# Shaping a nanobody around a glutamate

A glutamate on a target helix sits at the centre of this site, with a nanobody loop wrapped around it. The target is a PF13711 domain protein from Selenomonas, possibly shown as just one domain.

Target sequence: MVKSLPTWGELFGYRLFFWSNENDEPVHIHVCKGVPTPNATKIWIPPTGNPIVAHNHSGIPTKDLNRLLKGIAANKESIVYSWYQHFGRL

Starting nanobody: QVQLQESGGGLVQAGGSLKLSCTASGLTSDIIVLGWFRQIARKKREFVASIGTLLGSTNYLDSVKGRFIISRDDAKNTLYLQMNSLKPEDTAVYYCAAARPGFDELREEGYDYWGQGTQVTVSS

In silico complex, binder last:
Amino acid sequence: MVKSLPTWGELFGYRLFFWSNENDEPVHIHVCKGVPTPNATKIWIPPTGNPIVAHNHSGIPTKDLNRLLKGIAANKESIVYSWYQHFGRL
Amino acid sequence: QVQLQESGGGLVQAGGSLKLSCTASGLTSDIIVLGWFRQIARKKREFVASIGTLLGSTNYLDSVKGRFIISRDDAKNTLYLQMNSLKPEDTAVYYCAAARPGFDELREEGYDYWGQGTQVTVSS
């Protein structure tokens, strides 16, 4: 299977990934269960402070979303590194 | 060629403080996290603290949060661990470590490079 989406990895059964069409937006990551869709939950990863939910249009349950935010915060450096490798900018 | 060397360990009374240093050489641009672990006897090395090289993000073991402070001096290529309010339970060999991407930075398996360790002994 050949993968073309920039994917960081998985946390708690959710896929964490980037869309290849992110024009000039600040660093963020999308979260989905199963196949990525355009409404995949979006989380801002600011240079300082905690990750911020941009939107949860895919409806991830609050309990899971809270776990994901903590996991993203604990892996912030690795996620931002992956962003930089894919987009060449922060 | 990444080399890590710890220093600053020793014997200290409970309630006291120590500052550990880790001098790093040969760090490549794909080293994204520097961390401190500790080991008691033959157990797995326990995560203590980490700091990121891109954003400066920190993580701490819950039992040391508020007592230990991780920091870097980039000009000296040195990682520090300021340990305050030391308890006998903090007695261990402390290791400096460095990690490349794609892993779990809160576990020893996520780190690629290790120092030789420095003994910290906290007496009552």

Every structure and binding outcome here is computed, not measured. Residues are numbered sequentially along each chain, without an antibody numbering scheme.

That glutamate is Glu77. The binder's CDR2 loop hydrogen-bonds to it through the backbone of Leu54 to Ser57 and the side chain of Ser57. Nearby, binder Ile32, Leu54 and Pro101 rest against target Tyr81, while binder Asn59 and Leu106 meet target Ala74. All mutations are in the binder, and each mutant is built from and compared with the reference, the best design so far.

## Mutant 1

Q: Up, down or flat: how does Gly52Tyr affect predicted binding?

A: Down. Gly52, in CDR2, only grazes target Glu77, and with tyrosine there the binder has no reliable placement. Glycine has no side chain, so a ring probably crowds the loop that holds Glu77. The reference stays.

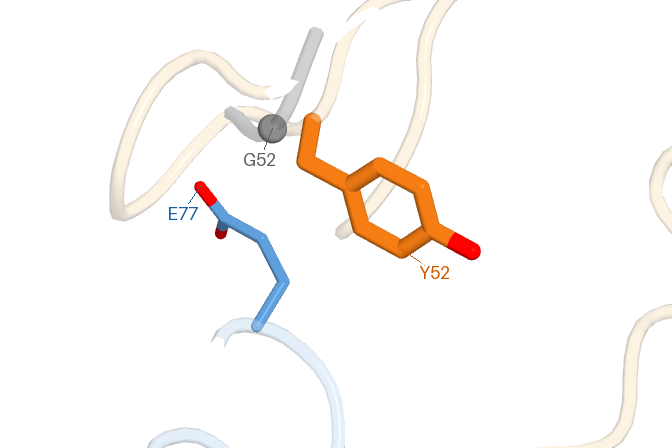
Gly52Tyr near target Glu77, with the old residue gray, the new one orange and the target's residues blue. In every panel, a dashed line is a polar contact in that particular model; the discussion ignores those that don't recur across predictions.

## Mutant 2

Q: How is modelled binding affected by Leu106Asn?

A: It isn't, really. Leu106, in CDR3, lies against target Ala74, whereas the polar asparagine hardly reaches it. This small hydrophobic contact seems to contribute little. The mutation is not kept.

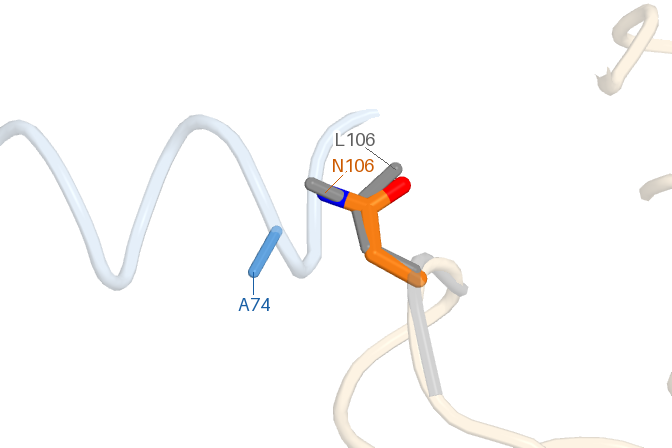
Leu106Asn beside target Ala74, with the old binder laid onto the new pose.

## Mutant 3

Q: Should I prioritize Gly102His when choosing which binders to make?

A: There is no particular reason to, as predicted binding is about unchanged. Gly102, in CDR3, skims target Ser78, and His102 forms a backbone hydrogen bond to it. The position accepts a larger residue, but the new bond brings no clear benefit. Glycine stays.

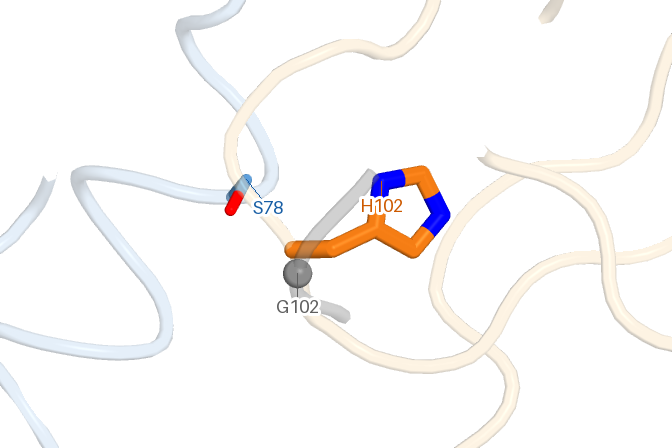
Gly102His beside target Ser78.

## Mutant 4

Q: Tag the mutant combining Gly52Glu, Leu54Ile and Leu55Arg: is its expected binding better, worse or a tie?

A: Much worse, with no dependable pose. In the reference, Leu54 lies on target Tyr81, Leu55 lies on Lys76, Glu77 and Val80, and both bond to Glu77 through the backbone. Glu52 could bring a negative charge near Glu77, Arg55 a positive one near Lys76, and Ile54 a branch close to the backbone. Any of these might disturb CDR2, and all are discarded.

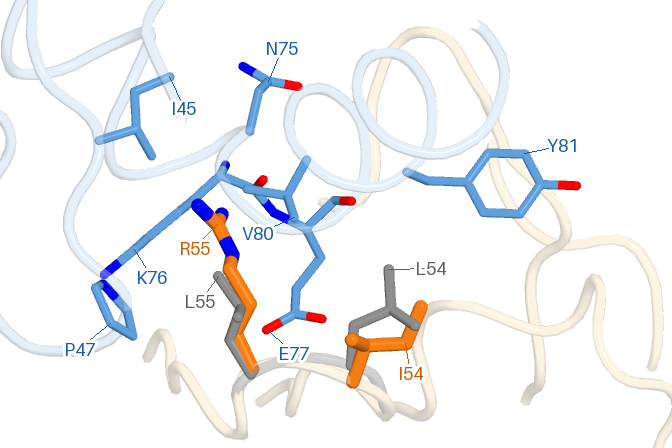
Leu55Arg and Leu54Ile laid onto the earlier pose, near target Pro47, Lys76, Glu77, Val80 and Tyr81.

## Mutant 5

Q: What is the expected binding outcome of Thr53Ser?

A: Likely improved, and this becomes the reference. Both residues make only slight contact with target Glu77, so the local contacts do not explain the gain. Elsewhere, binder Asn59 now packs against target Ala74, Pro101 against Ser78, and Asp104 against Leu11. Removing threonine's methyl group may let CDR2 and its neighbours settle more closely.

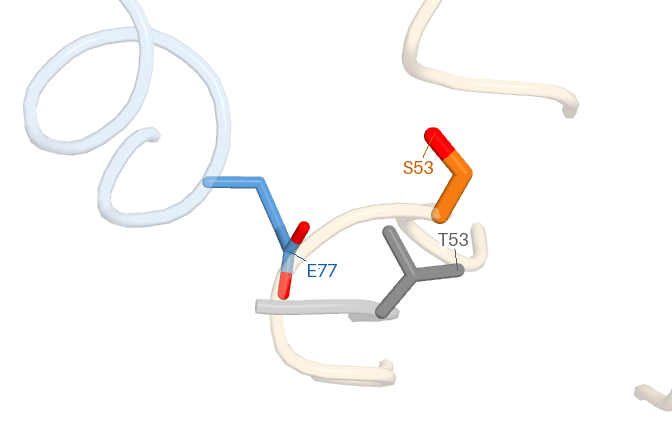
Thr53Ser near target Glu77.

## Mutant 6

Q: Do Ser29Leu, Gly102Ile and Glu105Leu together send predicted binding up, down or nowhere?

A: Down. In CDR1, position 29 loses its faint contact with target Tyr81. In CDR3, Ile102 only brushes target Trp8 and Ser78, while Leu105 keeps glutamate's contacts with Asn75 but loses Ala74. Binder Val33 gains packing on Glu77, and Ile32 loses it on Ser78. The added hydrophobic groups apparently find little to cover, though no single mutation can be blamed. None is kept.

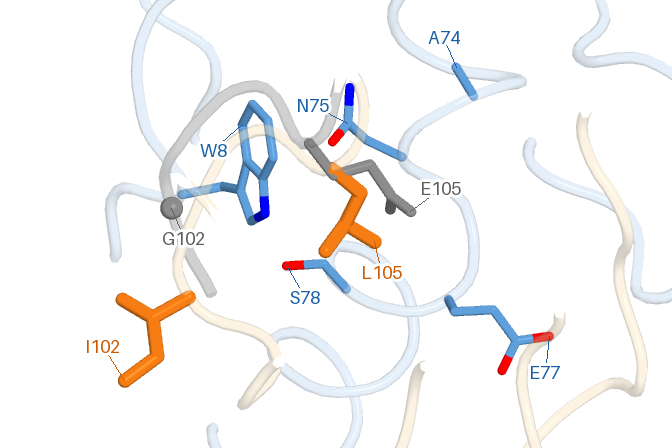
Glu105Leu and Gly102Ile near target Trp8, Ala74, Asn75, Glu77 and Ser78.

## Mutant 7

Q: What does Phe103Leu do to computed binding?

A: It improves it, and Leu103 is carried forward. This CDR3 position lightly touches target Trp8 and Asn75 both before and after, so the contacts offer no explanation. A smaller, more flexible hydrophobic side chain may simply fit better between the target's strand and helix.

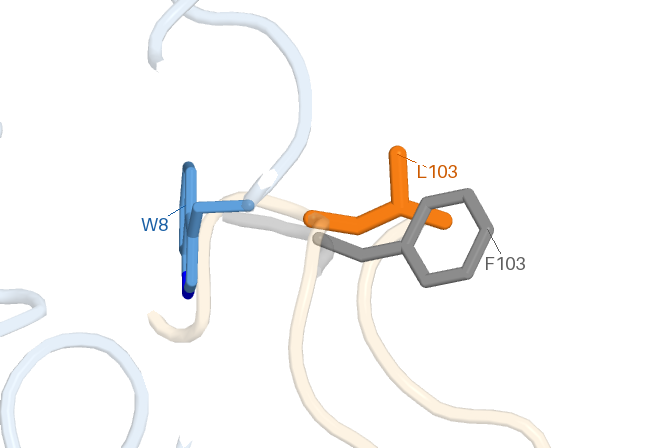
Phe103Leu beside target Trp8.

## Mutant 8

Q: Does Val33Ile deserve priority among the binders to make?

A: Not especially, since predicted binding holds level. The longer CDR1 side chain turns a glancing contact with target Glu77 into real packing, and binder Gly102 gains a backbone hydrogen bond to Ser78. However, binder Glu105 stops packing against Asn75, so gains and losses may cancel. Valine stays.

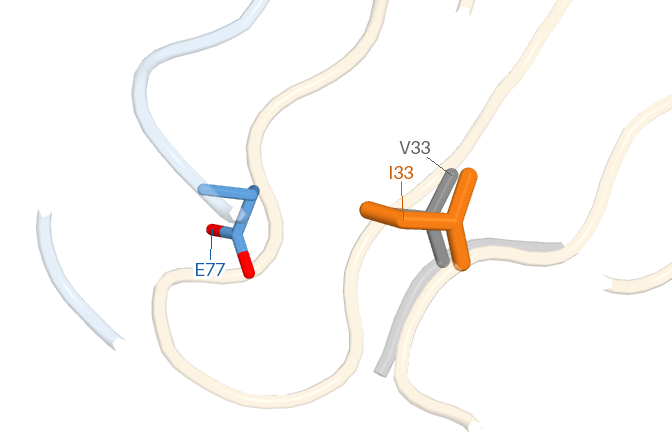
Val33Ile beside target Glu77.

## Mutant 9

Q: Better, worse or tie: how is the mutant with Ser29Asp, Gly102Ser and Asp104Gly predicted to bind?

A: Better, and all three mutations enter the reference. Asp29, like serine, hardly touches target Tyr81. Ser102 replaces glycine's loose contacts with a backbone hydrogen bond to Ser78. Gly104 gives up aspartate's packing on Leu11 and bonds to Asn75 through its backbone instead. Binder Leu103 now packs against target Trp8 and Gly9, and Leu55 against Pro47.

Moving the flexible glycine along CDR3 may let the loop lie closer to the target. Credit belongs to the set, especially as His102 made a similar bond without a gain.

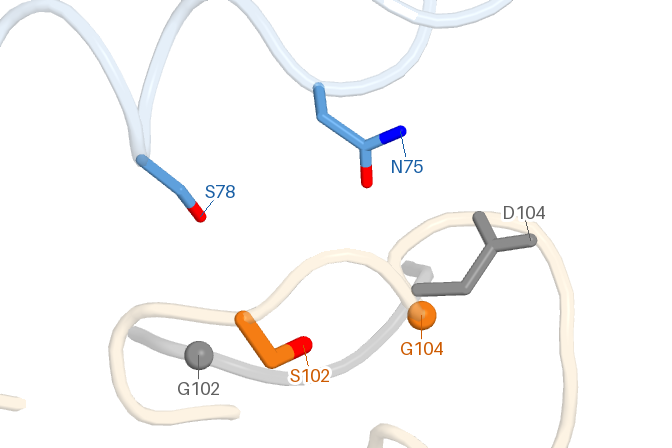
Gly102Ser and Asp104Gly near target Asn75 and Ser78, with the old binder laid onto the new pose.

## Mutant 10

Q: How is Ile32Pro expected to bind relative to the reference?

A: Likely comparably. Ile32, in CDR1, covers target Glu77, Ser78 and Tyr81, while proline retains only Tyr81. Binder Asp29 gains a backbone hydrogen bond to Tyr81, which may compensate. The reference keeps isoleucine.

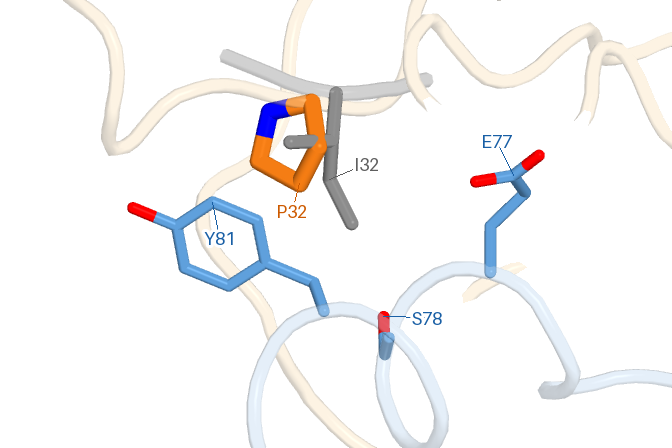
Ile32Pro near target Glu77, Ser78 and Tyr81.

## Mutant 11

Q: With Asp29Val, Gly52Tyr and Pro101Thr, is modelled binding up, down or flat?

A: Sharply down, and the binder's position becomes uncertain. Asp29 has little contact to lose, but Pro101 normally rests on target Ser78 and Tyr81 and probably stiffens CDR3. Gly52Tyr already unsettled an earlier reference by itself, making it the leading suspect, though the others may contribute. All are dropped.

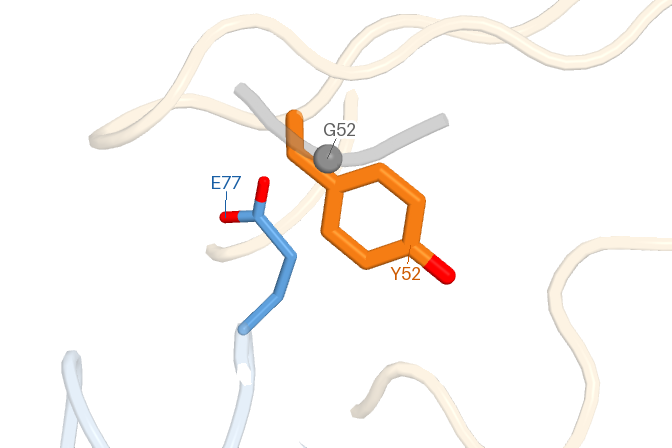
Gly52Tyr near target Glu77.

## Mutant 12

Q: How do Gly52Phe, Leu55Tyr and Leu103Tyr together affect predicted binding?

A: Very negatively, and no trustworthy complex emerges. In the reference, Leu55 nestles among target Pro47, Lys76, Glu77 and Val80, while Leu103 spans Trp8 to Leu11 and Asn75. Aromatic rings may be too bulky for these spaces, and position 52 again loses its glycine. The effects cannot be separated, and the reference stands.

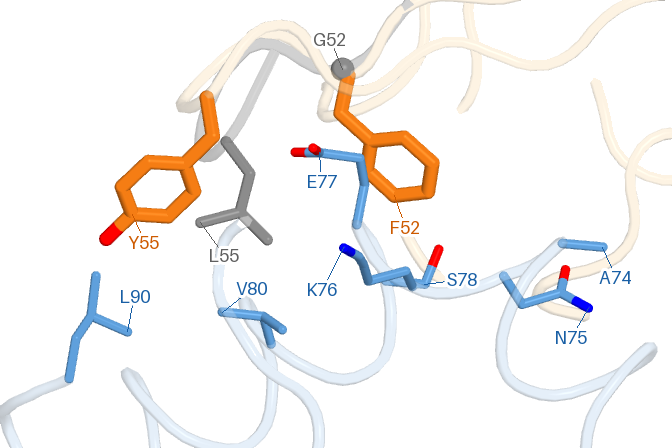
Leu55Tyr and Gly52Phe laid onto the earlier pose, near target Ala74, Lys76, Glu77, Val80 and Leu90.

## Mutant 13

Q: Should I prioritize the combination of Leu55Gly and Glu105Lys?

A: No, deprioritize it: predicted binding falls steeply, with no convincing pose. Glycine removes the side chain that covers target Pro47 and Val80. Lysine reverses the charge where binder Glu105 packs against target Asn75 and bonds to it through the backbone. Lost packing, the altered charge or both could be responsible. Neither mutation is kept.

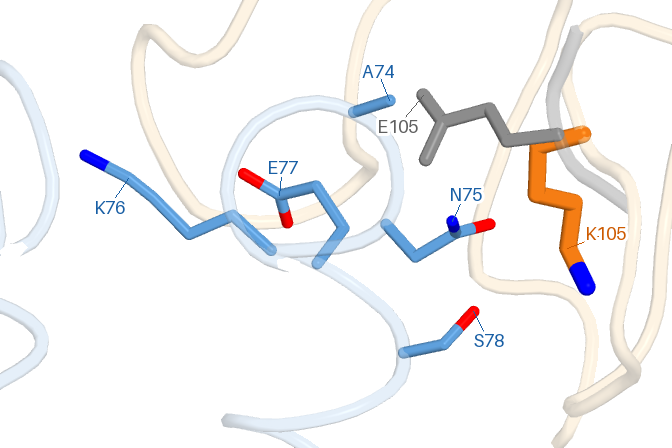
Glu105Lys laid onto the earlier pose, near target Ala74, Asn75, Lys76, Glu77 and Ser78.

## Mutant 14

Q: Which tag fits the computed binding of Val33Ile with Leu55Ile: better, worse or tie?

A: Better, and the pair joins the reference. Ile33 packs against target Glu77, which valine only grazes. Ile55 no longer packs against Pro47 or Glu77, but keeps Lys76, Val80 and the backbone bond to Glu77. Binder Ser53 gains its own backbone bond to Glu77, while Ile32 loses packing on Ser78.

The new shapes may seat CDR2 more snugly around the glutamate. Val33Ile alone was neutral on an earlier reference, which points toward Ile55 or the pairing, but Ile55 is untested alone.

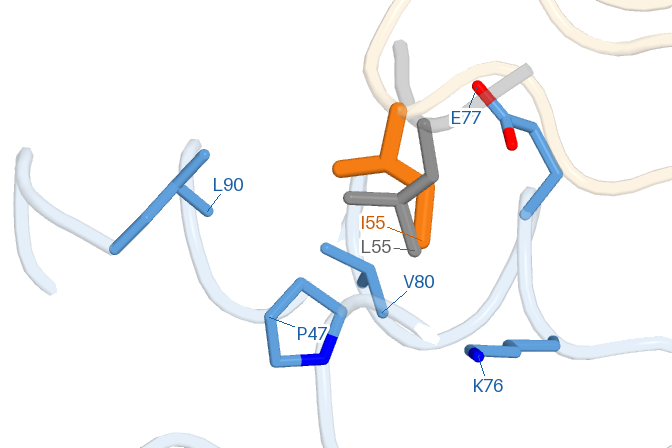
Leu55Ile among target Pro47, Lys76, Glu77, Val80 and Leu90.

## Mutant 15

Q: What binding outcome should I expect from Asn59Arg?

A: Likely impaired. Asn59, in CDR2, packs against target Ala74 and hydrogen-bonds to its backbone, while arginine keeps only the packing. Binder Ser57 also loses packing on Glu77, and Glu105 loses both its packing on Asn75 and its bond to the Ser78 backbone. The short amide seems to have the right reach, and a positive charge near Glu77 does not make up for it. Asparagine stays.

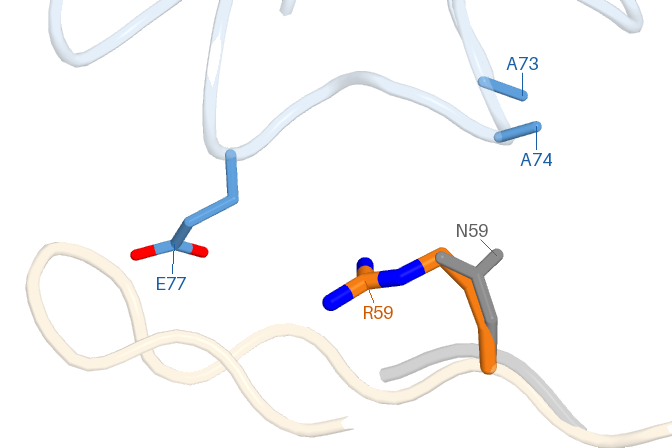
Asn59Arg near target Ala73, Ala74 and Glu77.

## Mutant 16

Q: Up, down or flat: where do Gly56Asn and Leu106Ser take predicted binding?

A: Down. Asn56 loses glycine's backbone hydrogen bond to target Glu77, and Ser106 scarcely reaches Ala74. Binder Ser57 also loses a hydrogen bond to Glu77 and Ile32 its packing there, although Glu105 gains contacts with that residue. Since position 106 tolerated asparagine earlier, a distorted CDR2 turn at position 56 is the likelier cause, though it is not isolated. Neither mutation is kept.

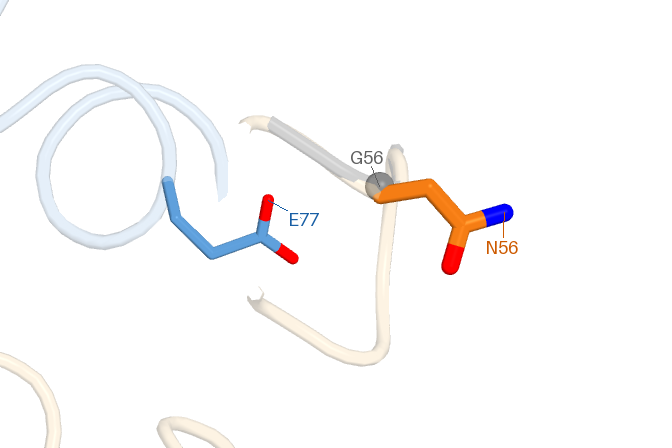
Gly56Asn beside target Glu77.

## What this target wants

The best design is mutant 14, which carries Ser29Asp, Val33Ile, Thr53Ser, Leu55Ile, Gly102Ser, Phe103Leu and Asp104Gly. It is predicted to bind far better than the starting nanobody, with a confidently modelled interface.

Final nanobody: QVQLQESGGGLVQAGGSLKLSCTASGLTDDIIILGWFRQIARKKREFVASIGSLIGSTNYLDSVKGRFIISRDDAKNTLYLQMNSLKPEDTAVYYCAAARPSLGELREEGYDYWGQGTQVTVSS

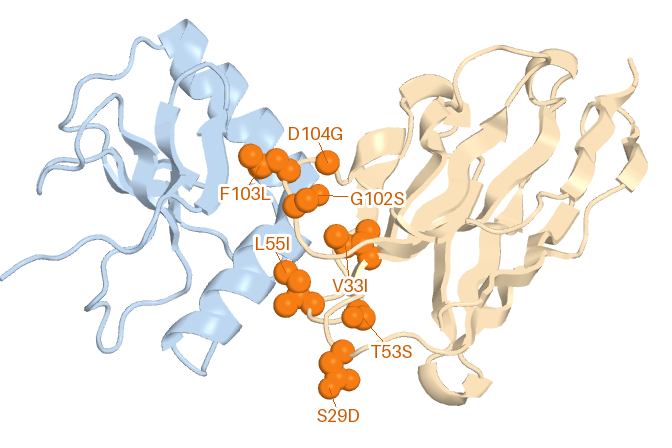
The final complex, with the target pale blue, the binder pale orange and side chains that differ from the start as orange spheres.

Above all, the predictions favor a CDR2 whose backbone, from positions 53 to 57, cradles target Glu77. That goes with glycine at 52 and 56, serine at 53 and 57, and a short amide at 59 to reach the Ala74 backbone.

Around this polar centre, they favor medium-sized hydrophobic side chains. Binder Ile32, Leu54 and Pro101 cover target Tyr81, Ile33 rests on Glu77, and Ile55 meets Lys76 and Val80. In CDR3, Leu103 lies along the strand from Trp8 to Leu11, while Ser102, Gly104 and Glu105 hydrogen-bond to Asn75 or Ser78. Positions 32 and 106 show some tolerance.

The predictions argue against replacing Gly52, putting arginine at 59 or restoring phenylalanine at 103. With less certainty, because these mutations come in groups, they also discourage glycine, arginine or tyrosine at 55, asparagine at 56, and leucine or lysine at 105.